The binder covers a strongly basic surface of a helix-turn-helix transcriptional regulator from Pseudoxanthomonas, where strands and loops lie beside short stretches of helix.

Target sequence: MTIFCSPQFVRVRDIVNTPPKGDRPASRGLLSVSASHWHDGVRRGIYPKGIKLSPRVTVWRLDDVLAIADKAGAR

Starting design, a 93-residue minibinder: NKLKKKKKRKKLLARYAARSAAALKRIAGMSPEETLRMIKKLYDKDYNTADKYSNAFIVKYPNRPKLIDKLLDIFYDNGSSPDDLAELKSILN

Co-folded model of the target and the binder:
């Protein structure tokens, strides 16, 4: 959990599967998709546009991501 | 054209330098690797400060594409889109 502790918002690393990098182990995201898949879906309008907190930080509402996960499970 | 792109790059770097002067001073004695580790941790704690150090890093190493790529990886991990990163990289090149 980040020190900003906003359980209503998540970053791309919380949404996607992240491969291992250096000392950081691999992690599973909420959707079991790659970061490139997620960003491509956002660009194409399949996934919601994020909320830019700064020029380099974009977050998504947790509820929106969970709703996508529910639809993927029902399909 | 090349001249318009060069002016855009110079304008961007000047803006970063002006807004990140304190951060530039603080990283002056740090290695690039040390600075990148600090920036990565700061994005978990205080993203506004992390952005200032990132801008300072770009001003300090504007002609170091491998270092810039490592910084862009940090931006990607924090939600920057591939399109936004490609645009920034194009301006800096």

On the target, this surface takes in Arg11, Arg13 and Arg24, the stretch from Lys52 to Thr58 with Arg56 in its turn, and a helix bearing Ser36 and His39. All structures and outcomes here are computed, and none has been checked by experiment. Every change is made in the binder, and each mutant is compared with the running best, initially the starting design.

## Mutant 1

Changing Asp51 to Asn, Ser54 to Phe and Ser81 to Ala seems, in the model, to hurt badly. The binder's Asp51, in helix 3, normally hydrogen-bonds to target Ser54 and rests against Arg56, while the two serines only graze the target. The mutant has no reliable docked position. Losing a negative charge beside an arginine is a plausible cause, though the changes cannot be separated.

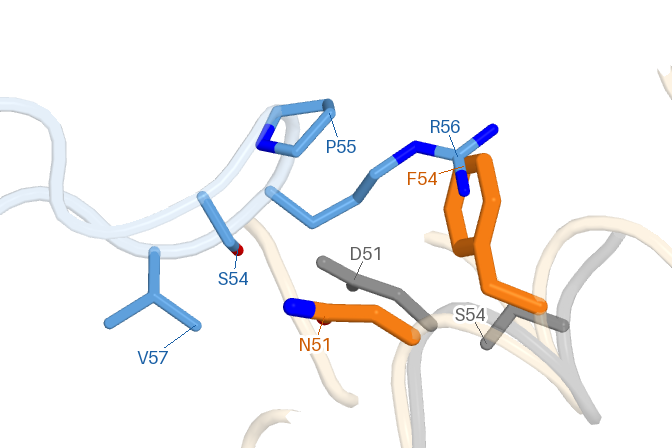
Asp51 to Asn and binder Ser54 to Phe, overlaid on the earlier pose near target Ser54 and Arg56, with old side chains gray, new ones orange and target residues blue. Dashes in these pictures mark polar contacts in a single prediction; the description keeps to bonds found in a majority of the models.

## Mutant 2

In silico, Tyr43 to Trp, Asp46 to Tyr and Asp51 to Asn should lower affinity sharply. Tyr43, in helix 2, lies against target Arg56 and Val57, and its backbone hydrogen-bonds to Arg11; Asp46, in a loop, has no lasting contact. Docking is again uncertain. The shared Asn51 is a suspect, but so is the larger ring at 43.

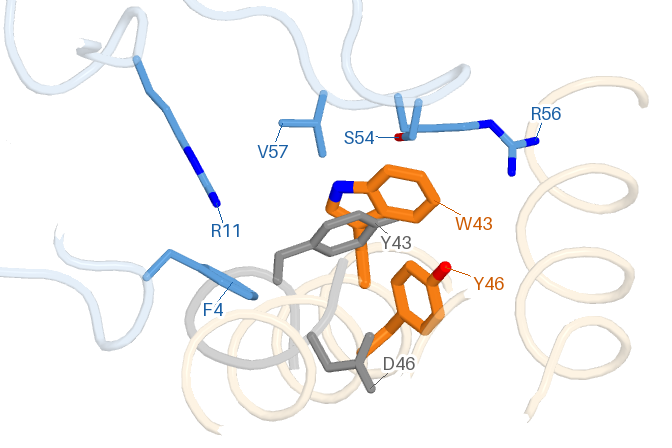
Tyr43 to Trp and Asp46 to Tyr, overlaid on the earlier pose with target Arg11, Arg56 and Val57.

## Mutant 3

If Asp44 to Thr, Phe75 to Ile and Tyr76 to Phe were made, predicted binding would be compromised. Position 44 trades a salt bridge with target Arg13 for a glancing contact with Arg11. In helix 4, Ile75 hardly reaches Arg56, against which the phenyl ring lay, and Phe76 gives up the tyrosine's hold on Ala35, Ser36 and His39. Binder Asn78 also loses hydrogen bonds to Arg13 and Thr58. New salt bridges to target Lys21 and Arg24 apparently do not compensate.

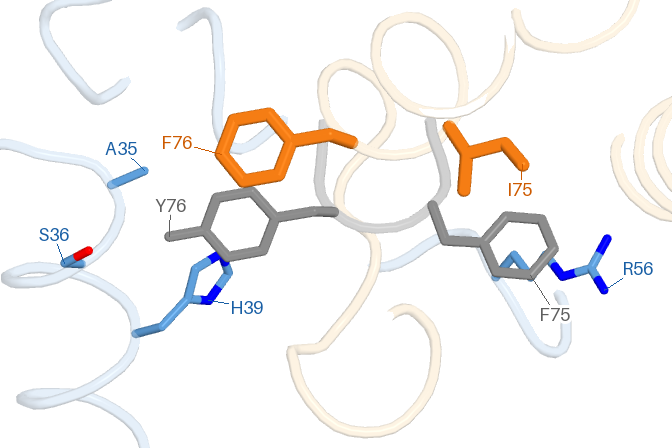
Tyr76 to Phe and Phe75 to Ile, with target Ala35, Ser36, His39 and Arg56.

## Mutant 4

In the variant with Lys45 to Leu, Phe75 to Glu and Ser80 to Gln, the modelled association is far weaker than in the running best. Lys45 has no regular partner, but Phe75 rests on target Arg56, and the loop residue Ser80 hydrogen-bonds to that arginine's backbone. No dependable pose emerges. A carboxylate may be a poor substitute for a flat ring here, even next to a positive charge.

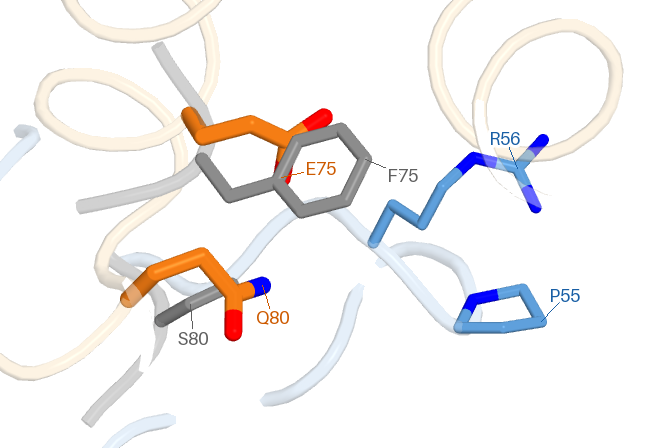
Ser80 to Gln and Phe75 to Glu, with target Pro55 and Arg56.

## Mutant 5

Tyr47 to Glu, Phe75 to Ile and Ser81 to Leu in the binder are predicted to weaken binding greatly. Tyr47, in helix 3, covers target Leu53, Ser54 and Val57, a largely nonpolar patch that probably suits a charge badly. The ring at 75 is also gone, and Ser81, which only brushed His39, grows bulkier. The model cannot place this mutant convincingly.

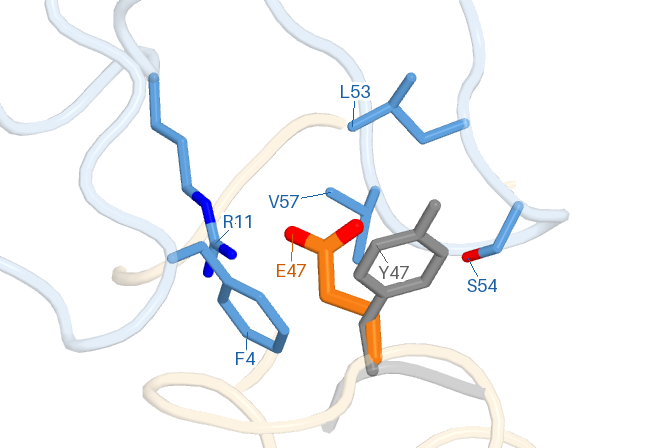
Tyr47 to Glu, overlaid on the earlier pose with target Leu53, Ser54 and Val57.

## Mutant 6

The binder with Tyr43 to Glu, Asp73 to Glu and Leu88 to Val is expected to bind less avidly than the running best. Its pose is unresolved. Asp73 and Leu88 only skim target Lys21 and Arg56, respectively, so the likelier cost is the tyrosine's packing against Arg56 and Val57.

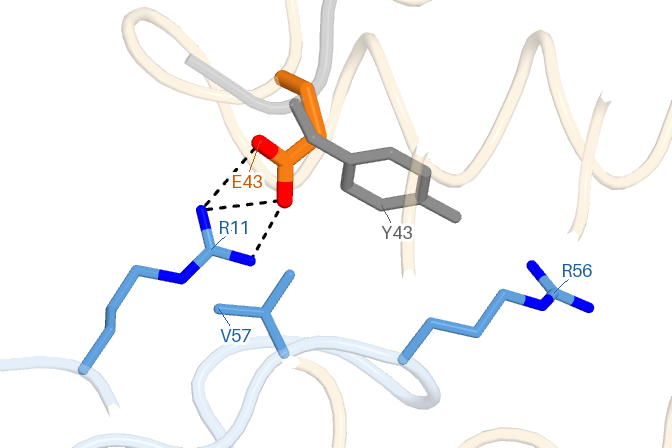
Tyr43 to Glu, with target Arg11, Arg56 and Val57.

## Mutant 7

Changing Tyr16 to Trp, Asn78 to Arg and Pro82 to Ala seems to hurt predicted binding. Tyr16, in helix 1, hydrogen-bonds to target Arg56, and Pro82, in helix 5, sits against His39. Asn78, in helix 4, hydrogen-bonds to Arg11 and Arg13 and pairs backbones with Thr58. An arginine among those arginines could be repelled, but without a trustworthy pose that remains a guess.

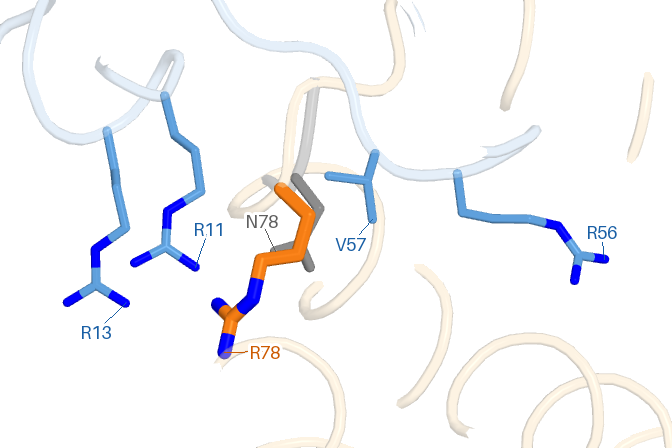
Asn78 to Arg, with target Arg11, Arg13, Arg56 and Val57.

## Mutant 8

In silico, Asp44 to Leu, Asp46 to Asn and Asn78 to Glu should lower affinity a great deal. The model finds no settled complex. Leu44 cannot keep the salt bridge to target Arg13, while position 46 had little contact to lose. Since both charges at 78 appear in weaker mutants, that site may need asparagine's compact, neutral amide.

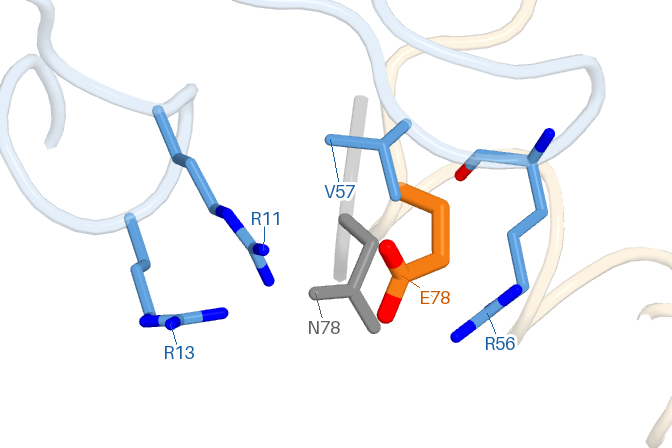
Asn78 to Glu, with target Arg11, Arg13, Arg56 and Val57.

## Mutant 9

If Ser80 to Arg were made alone, binding would probably be compromised, according to the model. Serine hydrogen-bonds to the backbone of target Arg56, whereas the arginine mutant has no credible pose. This version of the binder apparently cannot accommodate the long, positive side chain, though the contacts do not show why.

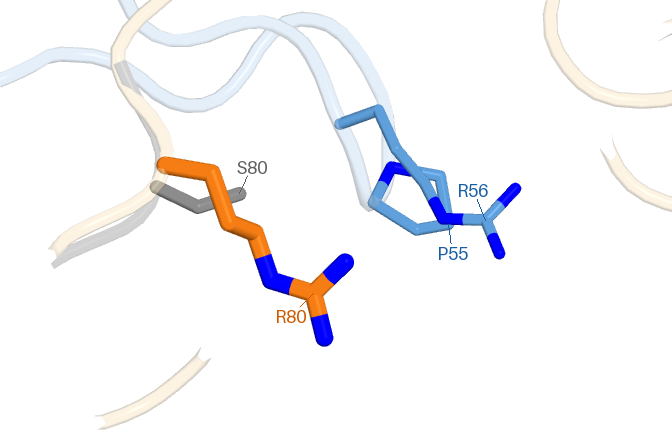
Ser80 to Arg, with target Pro55 and Arg56.

## Mutant 10

In the variant with Lys4 to Leu, Tyr47 to Ile and Asp51 to Glu, the computed interaction is stronger than in the running best. Glu51 keeps the hydrogen bond to target Ser54, lies along Ser54, Pro55 and Arg56, and engages Arg56 through both a backbone hydrogen bond and a salt bridge. The extra methylene seems to provide the reach. Ile47 retains only the packing on Val57, and position 4 stays away from the interface. Binder Asp44 gains a salt bridge to Arg11, while Tyr76 loses its bond to Ser36. All three changes carry forward.

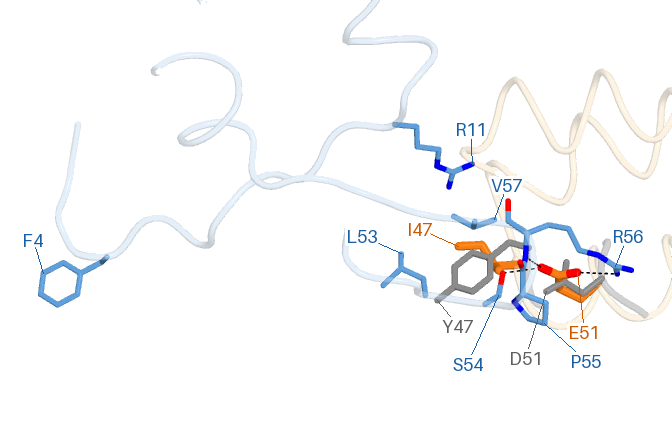
Asp51 to Glu and Tyr47 to Ile, with target Leu53 through Val57.

## Mutant 11

Glu51 to Ala, Asp83 to Gly and Leu88 to Tyr in the binder are computed to weaken binding severely. Alanine cannot reproduce the glutamate's bonds to target Ser54 and Arg56. In helix 5, glycine removes a salt bridge to target Arg43, and tyrosine adds bulk near Arg56. Any of these could contribute to the failure to dock reliably.

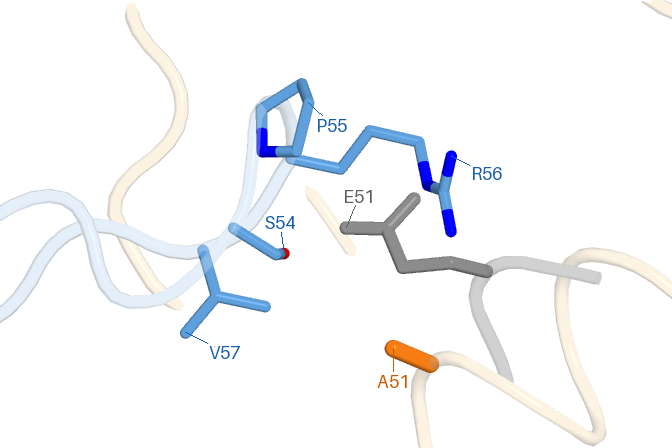
Glu51 to Ala, with target Ser54, Pro55, Arg56 and Val57.

## Mutant 12

The binder with Asp44 to Trp, Asn55 to Asp and Tyr76 to Arg is predicted to bind more avidly than the running best. Asp55, in helix 3, turns a hydrogen bond with target Arg56 into a salt bridge. Trp44 gives up salt bridges to Arg11 and Arg13 but lies against Arg11, as aromatic rings often do with arginine. Binder Asp77 picks up Arg13 as Asn78 releases it, and Ile47 now reaches Leu53. Arg76 leaves Ala35 and His39 and sits near the like charge of Lys21, so it may be merely tolerated. This set becomes the running best.

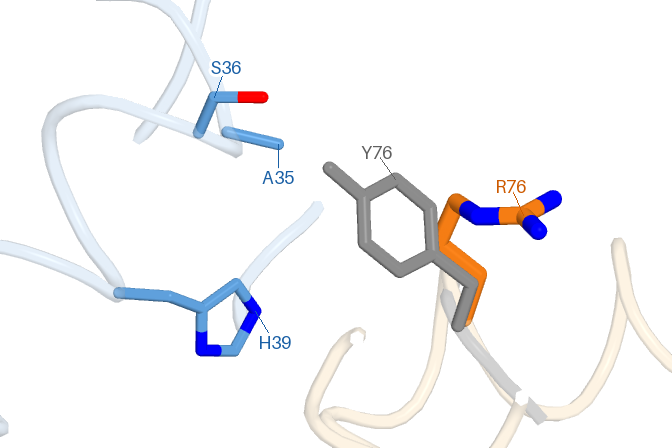
Tyr76 to Arg, with target Ala35, Ser36 and His39.

## Mutant 13

The Ser80 to Arg change, made on this new background, seems to help in the model. Arg80 lies against target Arg56 and hydrogen-bonds to the backbone of Pro55, despite the nearby positive Lys52. Binder Glu51 adds a backbone hydrogen bond to Arg56, and Asp73 forms a salt bridge with Arg24, which Arg76 also approaches. The same change hurt in mutant 9; perhaps Glu51 and Asp55 now offset enough charge for two arginines to lie together. Arg80 is kept.

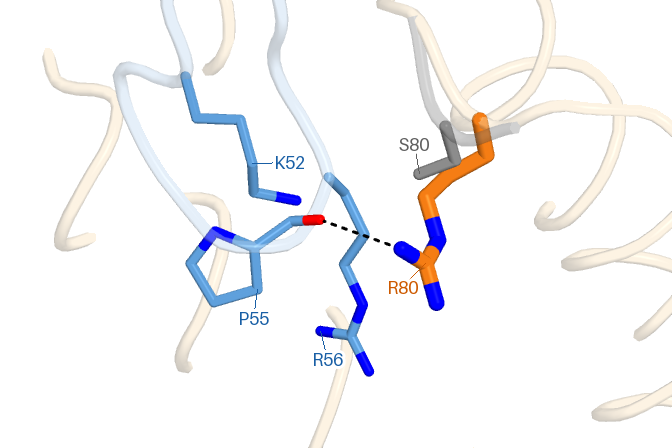
Ser80 to Arg, with target Lys52, Pro55 and Arg56.

## Mutant 14

In silico, Leu88 to Met should not appreciably alter affinity. Leucine has no persistent target contact by now, and methionine only brushes Arg56, consistent with a peripheral position. The running best keeps leucine.

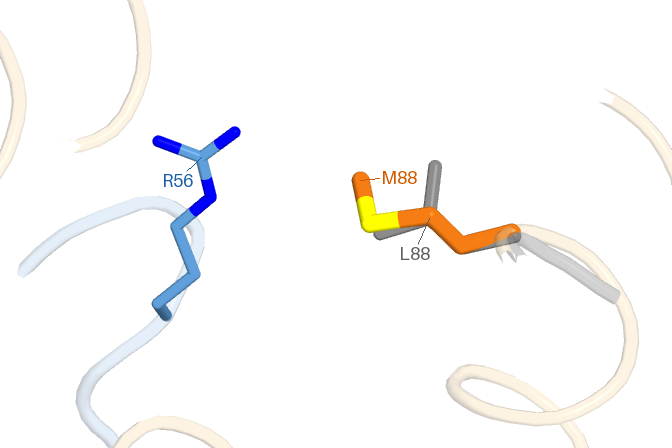
Leu88 to Met, with target Arg56.

## Mutant 15

If Tyr16 to Leu were made, modelled binding would probably suffer. Leucine loses the hydrogen bond to target Arg56 and makes no stable contact in its place. Binder Glu51 also loses the backbone bond it recently gained, although Tyr43 regains packing on Arg56. As a lone change, this argues that the tyrosine matters, probably through its reach and hydroxyl.

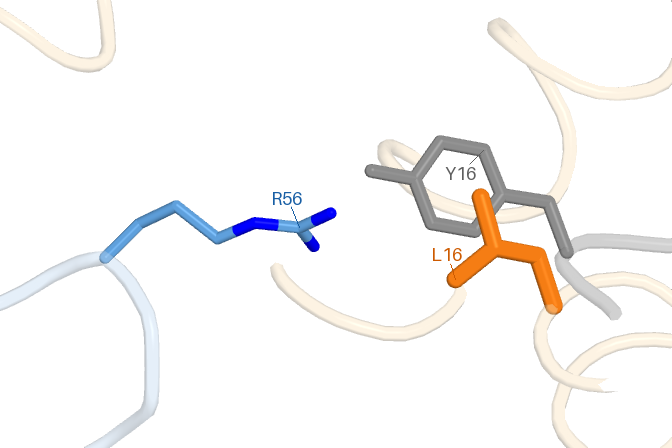
Tyr16 to Leu, with target Arg56.

## Mutant 16

In the variant with Trp44 to Asp, Glu51 to Asp and Arg80 to Ser, the predicted association is much weaker than in the running best. All three restore starting residues. Asp51 still hydrogen-bonds to target Ser54 and Arg56 but loses the salt bridge and packing, and Ser80 only grazes the turn. Asp44 recovers its salt bridges to Arg11 and Arg13, while binder Asp77 loses bonds to Val12 and Arg13. Salt bridges regained elsewhere apparently cannot replace a close fit around Arg56.

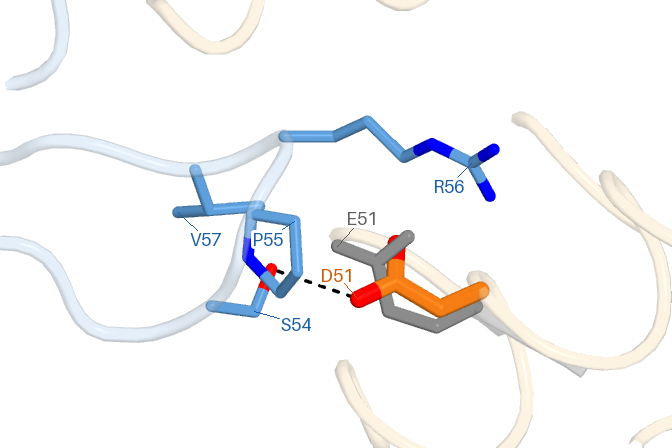
Glu51 to Asp, with target Ser54, Pro55, Arg56 and Val57.

## Mutant 17

Tyr43 to Asp, Phe75 to Trp and Asn78 to Asp in the binder are expected to weaken binding drastically. Tyr43 and Asn78 both touch target Val57 and hydrogen-bond to Arg11, and Phe75 rests on Arg56. No convincing pose remains. Placing carboxylates against the valine may cost more than the nearby arginines repay, and tryptophan may crowd position 75.

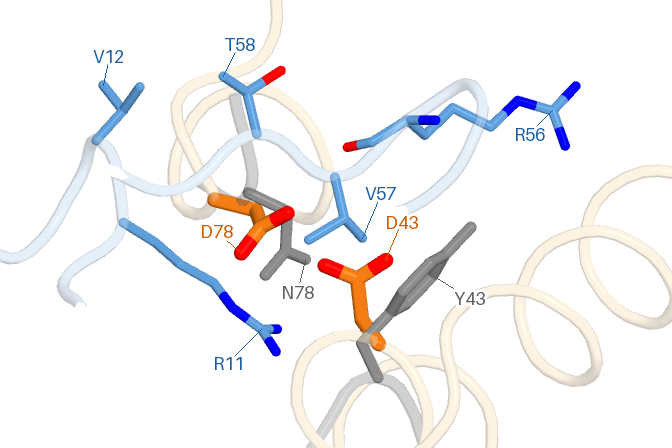
Asn78 to Asp and Tyr43 to Asp, overlaid on the earlier pose with target Arg11, Val57 and Thr58.

## What the target asks of a binder

The best design overall is mutant 13, which has a confidently modelled interface and is predicted to bind far better than the start. It carries Leu4, Trp44, Ile47, Glu51, Asp55, Arg76 and Arg80.

Final design: NKLLKKKKRKKLLARYAARSAAALKRIAGMSPEETLRMIKKLYWKDINTAEKYSDAFIVKYPNRPKLIDKLLDIFRDNGRSPDDLAELKSILN

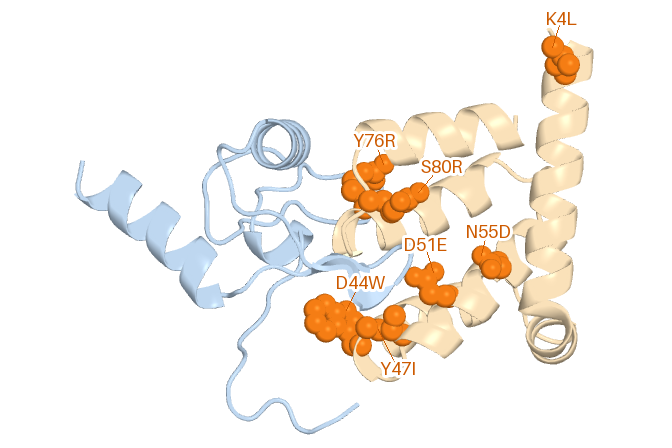
The final complex, with the target pale blue, the binder pale orange and side chains that differ from the start as orange spheres.

The predictions favor enclosing target Arg56 with mixed chemistry: a long acid at binder position 51, another acid at 55, a tyrosine hydroxyl at 16 and a phenyl ring at 75. Arginine at 80 adds to this, but only on the later background that includes Glu51 and Asp55.

Next to that, the models favor uncharged packing on target Leu53 and Val57 from binder Ile47 and Tyr43, with Trp44 against Arg11 and Asn78 bonding to Arg11 and Thr58. Binder Asp73 and Asp77 supply acids for target Lys21, Arg24 and Arg13.

The predictions argue against shortening or neutralizing Glu51, replacing Tyr16 or Phe75, and putting charges at 43, 47 or 78. Most of that evidence comes from combined changes, with only Tyr16, Arg80 and the indifferent position 88 examined singly. Basic as this surface is, the models favor acids only at particular sites, with the nonpolar contacts between them preserved.